# Nanobody design against a DUF6968 domain-containing protein

Target, a DUF6968 domain-containing protein: MPGSRFLSGSDAMIILTHRLRLQSPQGERAIEIAIHQPEPDDRCWTCAYSIGWPDRTRKSQAYGLDALQALVMALQKIGSEIYTSDHHRSGSLRAEGDERGYGFPVPQGLKDMVIGSDADLV

Starting nanobody, numbered sequentially along the chain: QVQLQESGGGLVQAGGSLRLSCAASGRTSGIFIMAWFRQTPGKEREFVAAILLKNGLTLYADSVKGRLTISRGNAKNTVSLQMNVLKPDDTAVYYCAAVRLGSGGFQSYWGQGTQVTVSS

All structures and outcomes described here come from computation, and none has been measured in an experiment.

Candidate 1. The starting binder, the first reference, receives glycine in place of Lys54, aspartate in place of Asn55 and serine in place of Thr58, all in CDR2, plus leucine in place of Phe106 in CDR3. On the target, Lys54 meets Asp120, Asn55 meets Leu121, Thr58 grazes Leu16, and Phe106 lies against Val72, Met73 and Gln76. Together these mutations are expected to lower affinity sharply, and the reference stays. The complex cannot be modelled with confidence, so new contacts are unknown. Removing a positive charge and adding a negative one near the target's Asp120 may be unfavorable, but no single mutation can be blamed.

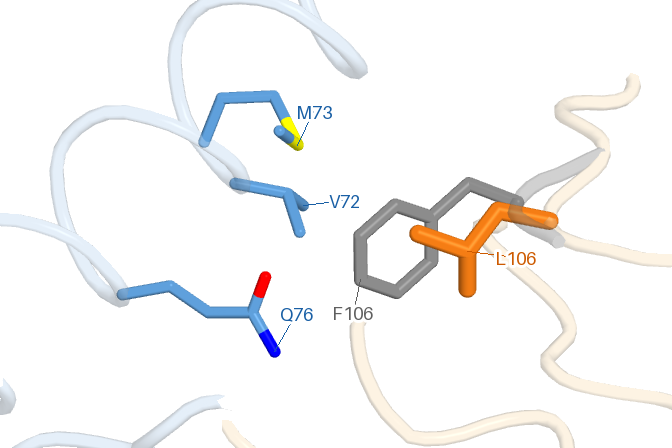
Leucine in place of binder Phe106, laid onto the reference's pose, with the old side chain gray, the new one orange and target Val72, Met73 and Gln76 blue. Throughout, dashed lines are the polar contacts of just the one model drawn; the text follows the consensus of the predictions, so the two can differ.

Candidate 2. Leucine goes in place of Ile33 in CDR1, and lysine in place of Ser103 in CDR3. Ile33 rests against the target's Leu68 and Val72, while Ser103 has no regular partner. This variant is predicted to be a stronger binder and becomes the reference. Leu33 only brushes target Leu68 and Leu75, and Lys103 makes no lasting contact. Binder Glu44 gains target Trp45, but binder Ala35 loses target Leu68, and Ser108 loses its hydrogen bonds to target Asp66 and Gln69. These contacts do not explain the gain.

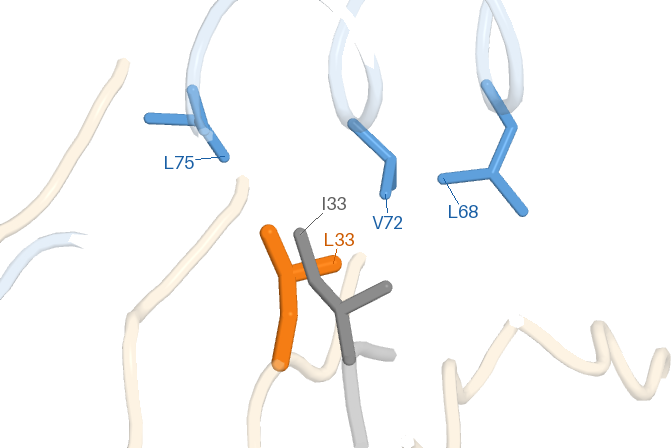
Leucine in place of binder Ile33, with target Leu68, Val72 and Leu75.

Candidate 3. The mutation is valine in place of Leu57, a CDR2 residue that sits against the target's strand residues Leu16 and His18. Against the target, this makes for a worse binder in the prediction, and the reference is kept. Val57 holds no steady contact, and the hydrogen bond from binder Asn55 to the backbone of target Gly103 disappears. Valine is one carbon shorter and probably cannot reach the strand.

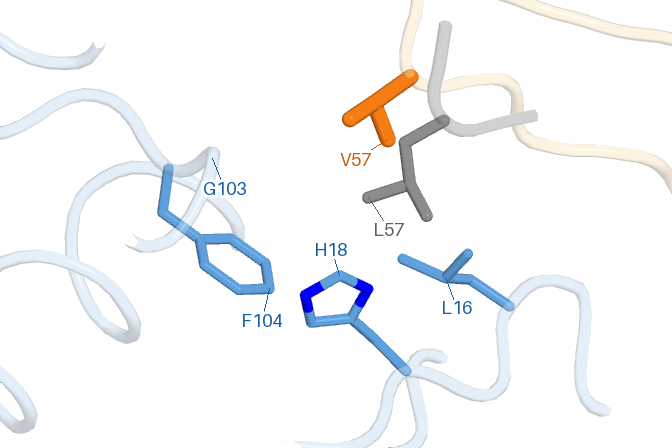
Valine in place of binder Leu57, with target Leu16, His18, Gly103 and Phe104.

Candidate 4. Leucine goes in place of Ser108, a CDR3 residue that only skims the target's Leu68 in the reference. The mutation is expected to raise affinity and is carried forward. Leu108 settles against target Leu68 and Gln69. Binder Phe32 also gains target Leu121 and binder Phe106 gains target Pro105, although Asn55 loses its bond to target Gly103. With the serine's hydrogen bonds already gone, a larger nonpolar side chain likely makes better use of this helical surface.

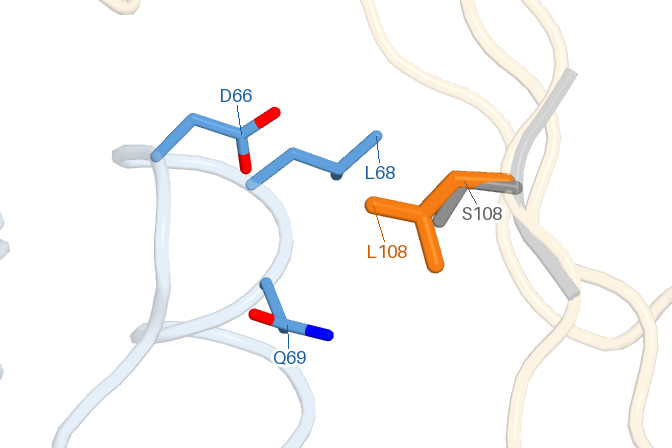
Leucine in place of binder Ser108, with target Asp66, Leu68 and Gln69.

Candidate 5. CDR2 takes serine in place of Asn55 and isoleucine in place of Leu57, while CDR3 takes glutamine in place of Leu101 and valine in place of Phe106. On the target, Asn55 grazes Tyr102 and Gly103, Leu57 meets Leu16 and His18, Leu101 meets Leu121 and Val122, and Phe106 covers Val72, Met73, Gln76 and Pro105. The variant is modelled as a stronger binder and becomes the reference.

Ser55 hydrogen-bonds to the backbone of target Gly103, and Ile57 adds target Gly103 and Phe104 to its strand contacts. Gln101 hydrogen-bonds to target Gln76 and lies against target Gln108, while binder Val106 retains only target Val72. Binder Leu52 gains target Leu75 and Pro105, and binder Lys65 loses a bond to the backbone of target Ile14. A closer fit of CDR2 against the target's Gly103 loop is a plausible cause, though none of the four mutations is isolated.

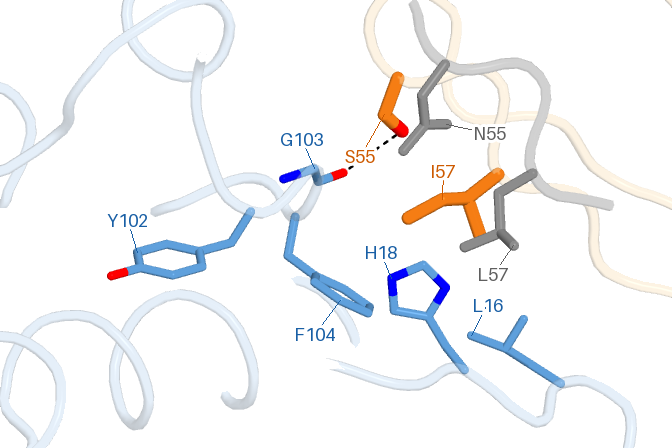
Isoleucine in place of binder Leu57 and serine in place of Asn55, with target Leu16, His18, Tyr102, Gly103 and Phe104.

Candidate 6. Threonine goes in place of Leu52, the CDR2 residue that bridges the target's Leu75 and Pro105. This makes for a far worse predicted binder, so the reference stands. Thr52 reaches neither partner and merely grazes target Gly103. A short, polar side chain probably leaves the hydrophobic space between the target's helix and loop unfilled.

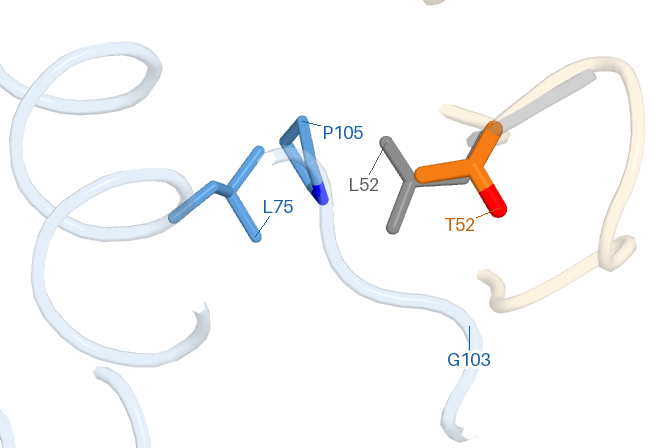
Threonine in place of binder Leu52, with target Leu75, Gly103 and Pro105.

Candidate 7. The mutations are tyrosine in place of Phe32 in CDR1, valine in place of Ala50 in CDR2, and isoleucine in place of Val99 and lysine in place of Gln101 in CDR3. On the target, Phe32 contacts Val72 and Pro105, Ala50 skims Leu71, Val99 contacts Leu68 and Val72, and Gln101 engages Gln76 and Gln108. The set is expected to lower affinity greatly and is dropped. No reliable binding arrangement emerges. Three of the mutations add bulk beside the same target helix, so crowding is a possible cause.

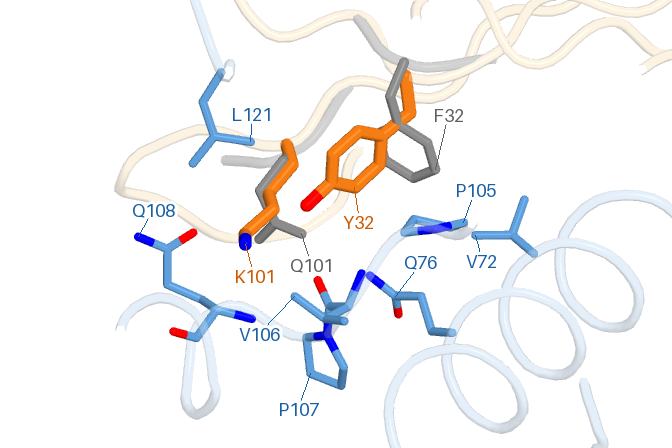
Lysine in place of binder Gln101 and tyrosine in place of Phe32, laid onto the reference's pose, with target Val72, Gln76, Pro105 and Gln108.

Candidate 8. Tyrosine goes in place of Gly30 in CDR1, and CDR2 takes threonine in place of Ser55, serine in place of Thr58 and phenylalanine in place of Leu59. Gly30 has no steady partner, and Ser55 bonds to target Gly103. Leu59 rests on target Ile15 and Leu16, which Thr58 touches lightly. The variant is predicted to be a weaker binder than the reference and is set aside.

Phe59 reaches further, adding target Ile35 and Leu75, and binder Lys65 and Gln101 gain bonds to the target's backbone. Tyr30 and Ser58 make only glancing contacts. However, Thr55 lacks the Gly103 bond, binder Leu52 loses target Leu75 and Pro105, and Ile57 loses target Phe104. The phenyl ring may displace Leu52, or the threonine may loosen CDR2, and the added contacts apparently do not compensate.

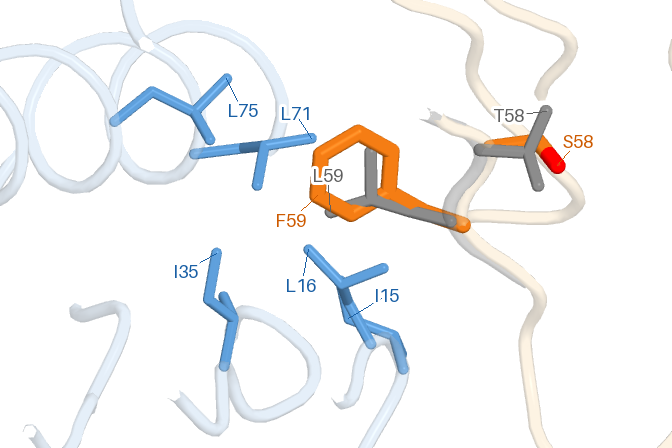
Phenylalanine in place of binder Leu59 and serine in place of Thr58, with target Ile15, Leu16, Ile35, Leu71 and Leu75.

Candidate 9. Serine goes in place of Ile57, which spans the target's Leu16, His18, Gly103 and Phe104. The prediction is a far worse binder, and the reference is unchanged. Ser57 keeps only faint contact with target Leu16 and His18. Binder Leu52 loses target Pro105, Ser55 loses its Gly103 bond, and target Leu71 passes from binder Phe47 to Leu59. As with valine in candidate 3, a smaller residue here seems to unseat its CDR2 neighbors too.

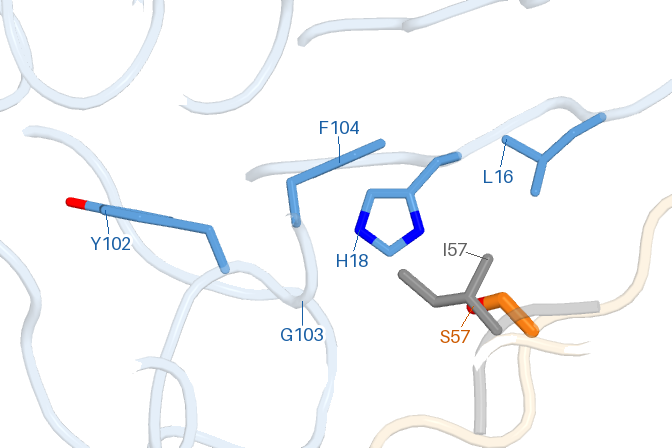
Serine in place of binder Ile57, with target Leu16, His18, Tyr102, Gly103 and Phe104.

Candidate 10. Tyrosine goes in place of Gln101, the CDR3 residue that hydrogen-bonds to target Gln76 and leans on target Gln108. The mutation is expected to leave affinity essentially intact and is not adopted. Tyr101 instead bonds to the backbone of target Val106 and touches target Leu121. Either the two sets of contacts are of similar value or neither matters much.

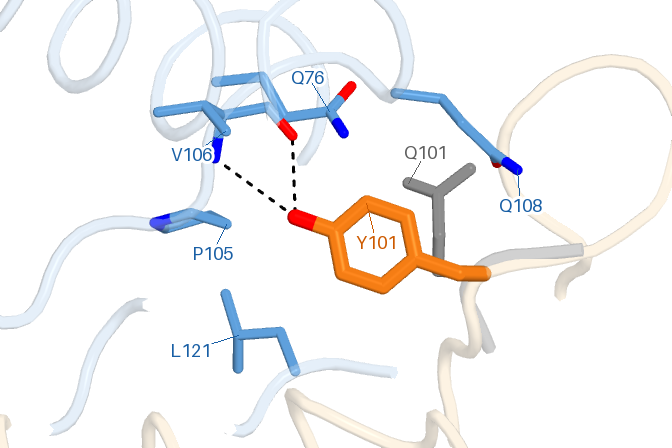
Tyrosine in place of binder Gln101, with target Gln76, Pro105, Val106, Gln108 and Leu121.

Candidate 11. Proline goes in place of the same Gln101, the partner of target Gln76 and Gln108. This variant is about equal to the reference in modelled binding, and glutamine stays. Pro101 has no persistent target contact, while binder Val106 picks up target Met73. Since glutamine, tyrosine and proline fare alike, the contacts at position 101 probably contribute little.

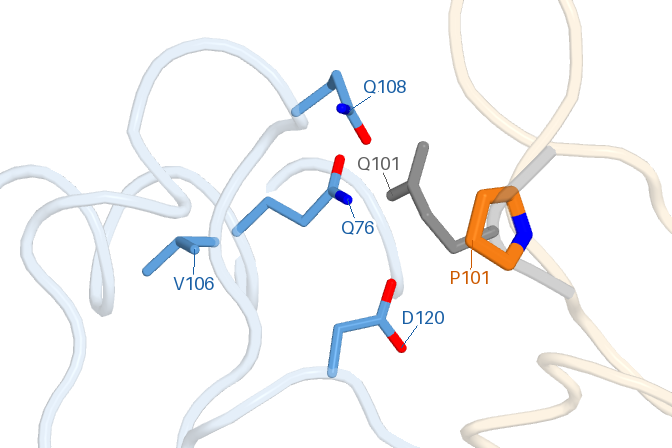
Proline in place of binder Gln101, with target Gln76, Val106, Gln108 and Asp120.

Candidate 12. CDR2 takes valine in place of Ile57 and isoleucine in place of Leu59. On the target, Ile57 touches Leu16, His18, Gly103 and Phe104, and Leu59 touches Ile15 and Leu16. The pair makes for a much worse predicted binder and is dropped. Ile59 keeps its partners and adds target Leu75, but Val57 hardly reaches the strand, and Ser55 separates from target Gly103. Candidate 3 points to the valine as a likely cause, although Ile59 may share in the loss.

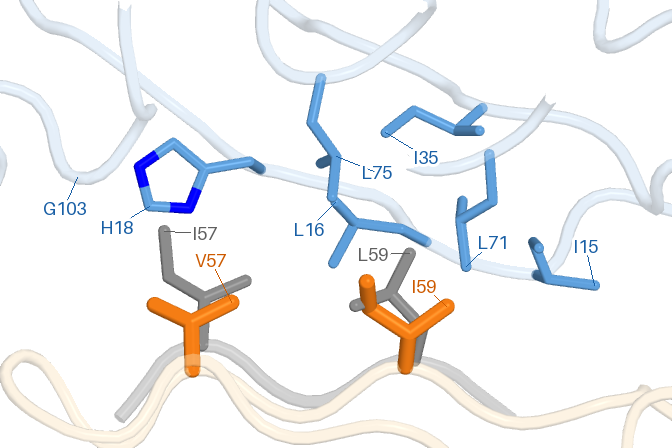
Isoleucine in place of binder Leu59 and valine in place of Ile57, with target Ile15, Leu16, His18, Leu75 and Gly103.

Candidate 13. Leucine goes in place of Ile57, which links the target's Leu16 strand and Gly103 loop, and valine in place of Leu108, which covers target Leu68 and Gln69. These mutations are expected to lower affinity, so the reference remains. Leu57 keeps target His18, Gly103 and Phe104 but loses Leu16, and Val108 only brushes target Leu68. Binder Lys65 gains a bond to target Ile14, and binder Val106 gains target Met73. Thinner hydrophobic contact at either mutated site could account for the decline.

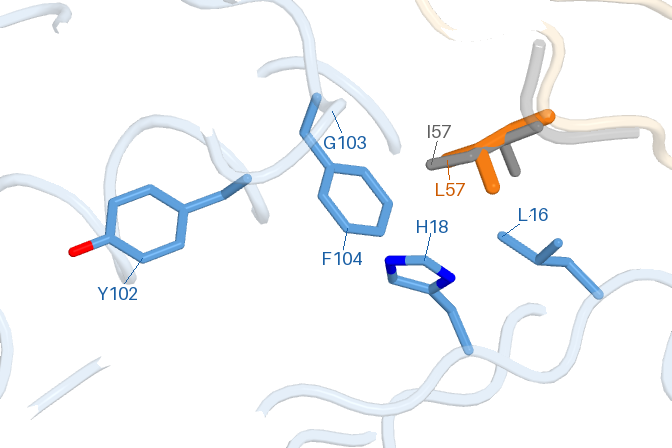
Leucine in place of binder Ile57, with target Leu16, His18, Tyr102, Gly103 and Phe104.

Candidate 14. CDR1 takes arginine in place of Ser29 and glycine in place of Leu33, while CDR2 takes leucine in place of Ser55 and tyrosine in place of Leu59. Ser29 has no regular partner, Leu33 skims target Leu68 and Leu75, Ser55 bonds to target Gly103, and Leu59 meets target Ile15 and Leu16. The variant is predicted to be a far weaker binder and is discarded. Its placement on the target is too uncertain to assign contacts. Bulk at positions 55 and 59 could disrupt CDR2, and glycine could loosen CDR1, but these effects cannot be separated.

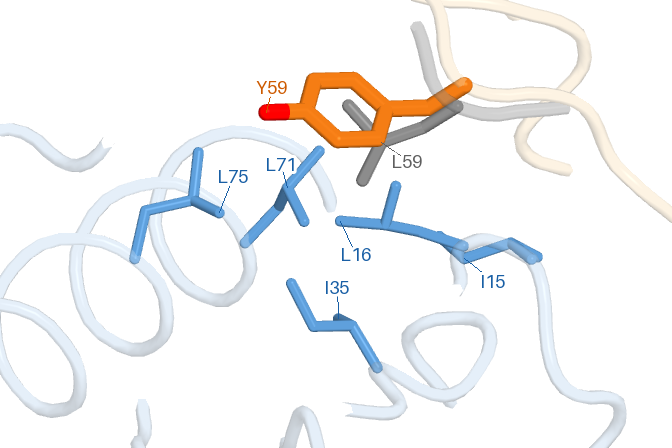
Tyrosine in place of binder Leu59, with target Ile15, Leu16, Ile35, Leu71 and Leu75.

Candidate 15. Isoleucine goes in place of Phe32, the CDR1 residue lying against the target's Val72 and Pro105. This makes for a roughly unchanged binder in the prediction, and phenylalanine is kept. Ile32 retains only target Pro105, while binder Gln101 gains a bond to the backbone of target Val106 and binder Val106 gains target Met73. An aromatic ring seems unnecessary here when another hydrophobic side chain takes its place.

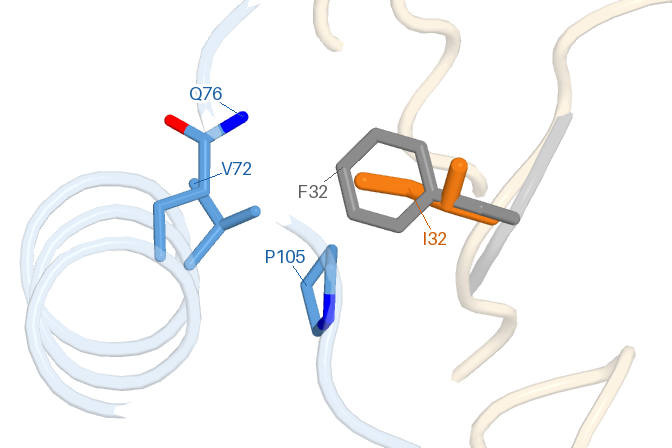
Isoleucine in place of binder Phe32, with target Val72, Gln76 and Pro105.

Candidate 16. CDR3 takes serine in place of Ala97 and isoleucine in place of Val99. Ala97 lightly touches the target's Leu68, and Val99 sits against target Leu68 and Val72. The pair is expected to lower affinity sharply and is not kept. Both new residues have the same partners as the old, so contacts do not explain the result. The site may be too snug for an extra hydroxyl or methyl group. Ile99 also appears in candidate 7 but is never tested alone.

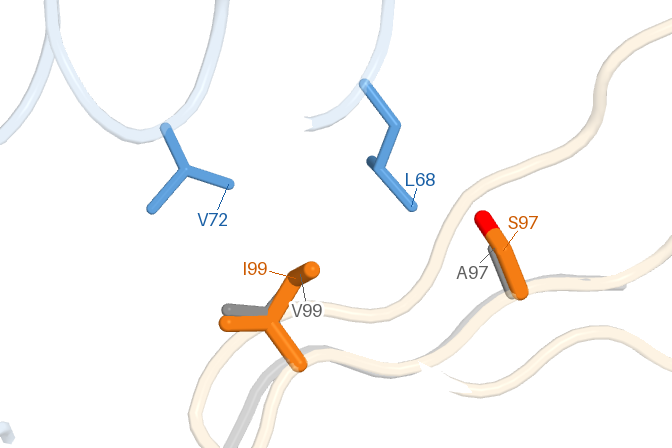
Isoleucine in place of binder Val99 and serine in place of Ala97, with target Leu68 and Val72.

Candidate 17. Leucine goes in place of Ser29, a CDR1 residue with no consistent target contact. The variant is much the same as the reference in predicted binding, and serine stays. Leu29 finds no steady partner either, and the only addition is binder Val106 touching target Met73. The position probably lies outside the interface.

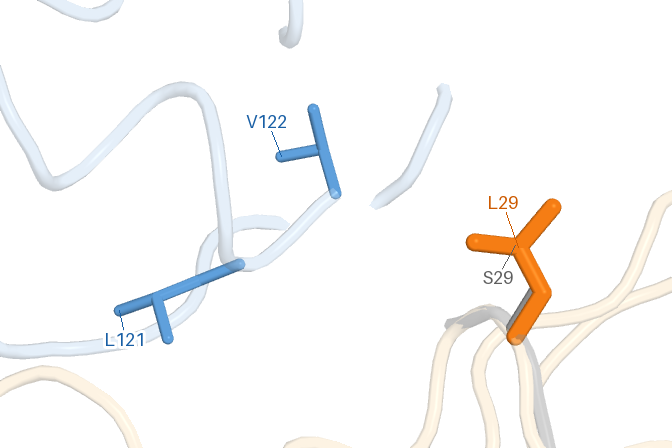
Leucine in place of binder Ser29, with target Leu121 and Val122.

Candidate 18. The mutations are threonine in place of Ser55, leucine in place of Ile57, leucine in place of Gln101 and phenylalanine in place of Val106. On the target, Ser55 bonds to Gly103, Ile57 joins the Leu16 strand to the Gly103 loop, Gln101 engages Gln76 and Gln108, and the binder's Val106 touches Val72. The set makes for a worse predicted binder, and the reference holds.

Leu101 and Phe106 recover the contacts they had before candidate 5, and binder Lys65 again bonds to target Ile14. Thr55 lacks the Gly103 bond, Leu57 keeps only target Leu16 and His18, and binder Leu52 loses target Leu75 and Pro105. As in candidate 8, the decline accompanies a looser CDR2, suggesting that its fit matters more than broader contact from CDR3.

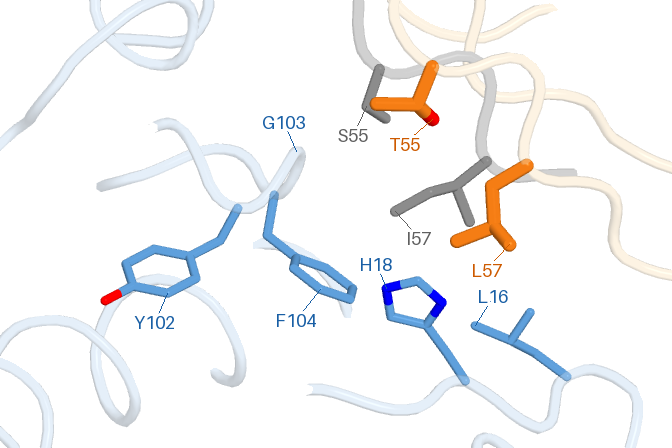
Leucine in place of binder Ile57 and threonine in place of Ser55, with target Leu16, His18, Tyr102, Gly103 and Phe104.

The best design overall is candidate 5, which has a confidently modelled interface and is predicted to bind far better than the start. It carries Leu33 and Lys103 from candidate 2, Leu108 from candidate 4, and its own Ser55, Ile57, Gln101 and Val106.

Final nanobody: QVQLQESGGGLVQAGGSLRLSCAASGRTSGIFLMAWFRQTPGKEREFVAAILLKSGITLYADSVKGRLTISRGNAKNTVSLQMNVLKPDDTAVYYCAAVRQGKGGVQLYWGQGTQVTVSS

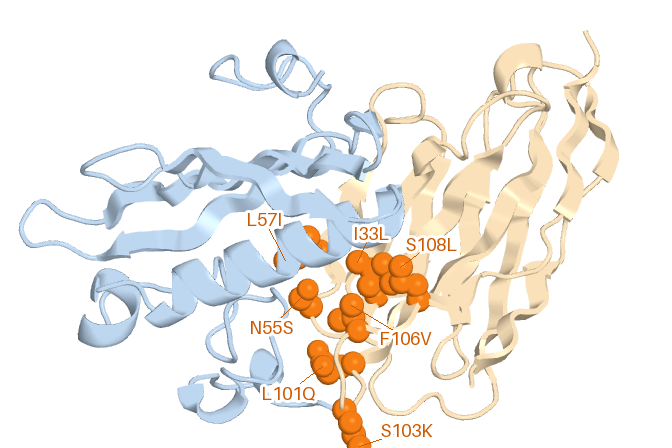
The whole final complex, with the target pale blue, the binder pale orange and the side chains that differ from the start as orange spheres.

The predictions favor hydrophobic cover of the target's helix from Ala67 to Leu75. Binder Phe37, Phe47, Val99, Val106 and Trp110 supply much of it, and position 108 prefers leucine to serine. Along the target's strand, Leu59 covers Ile15 and Leu16, and binder Tyr60 makes a backbone hydrogen bond with Ile15.

In CDR2, the predictions favor leucine at 52 to bridge target Leu75 and Pro105, and a large aliphatic residue at 57, with isoleucine linking target Leu16 and His18 to Gly103 and Phe104. They also favor a small hydrogen-bonding residue at 55, where serine meets the target's Gly103 backbone, though this is seen only in combination. Binder Lys54 adds a modelled salt bridge to target Asp120.

Binder positions 29 and 101 appear tolerant, and 32 accepts isoleucine. The clearest things to avoid are short or polar side chains at 52 and 57. On evidence from combined mutations only, the predictions also disfavor added bulk at 55, 97 and 99, and aromatic rings at 59.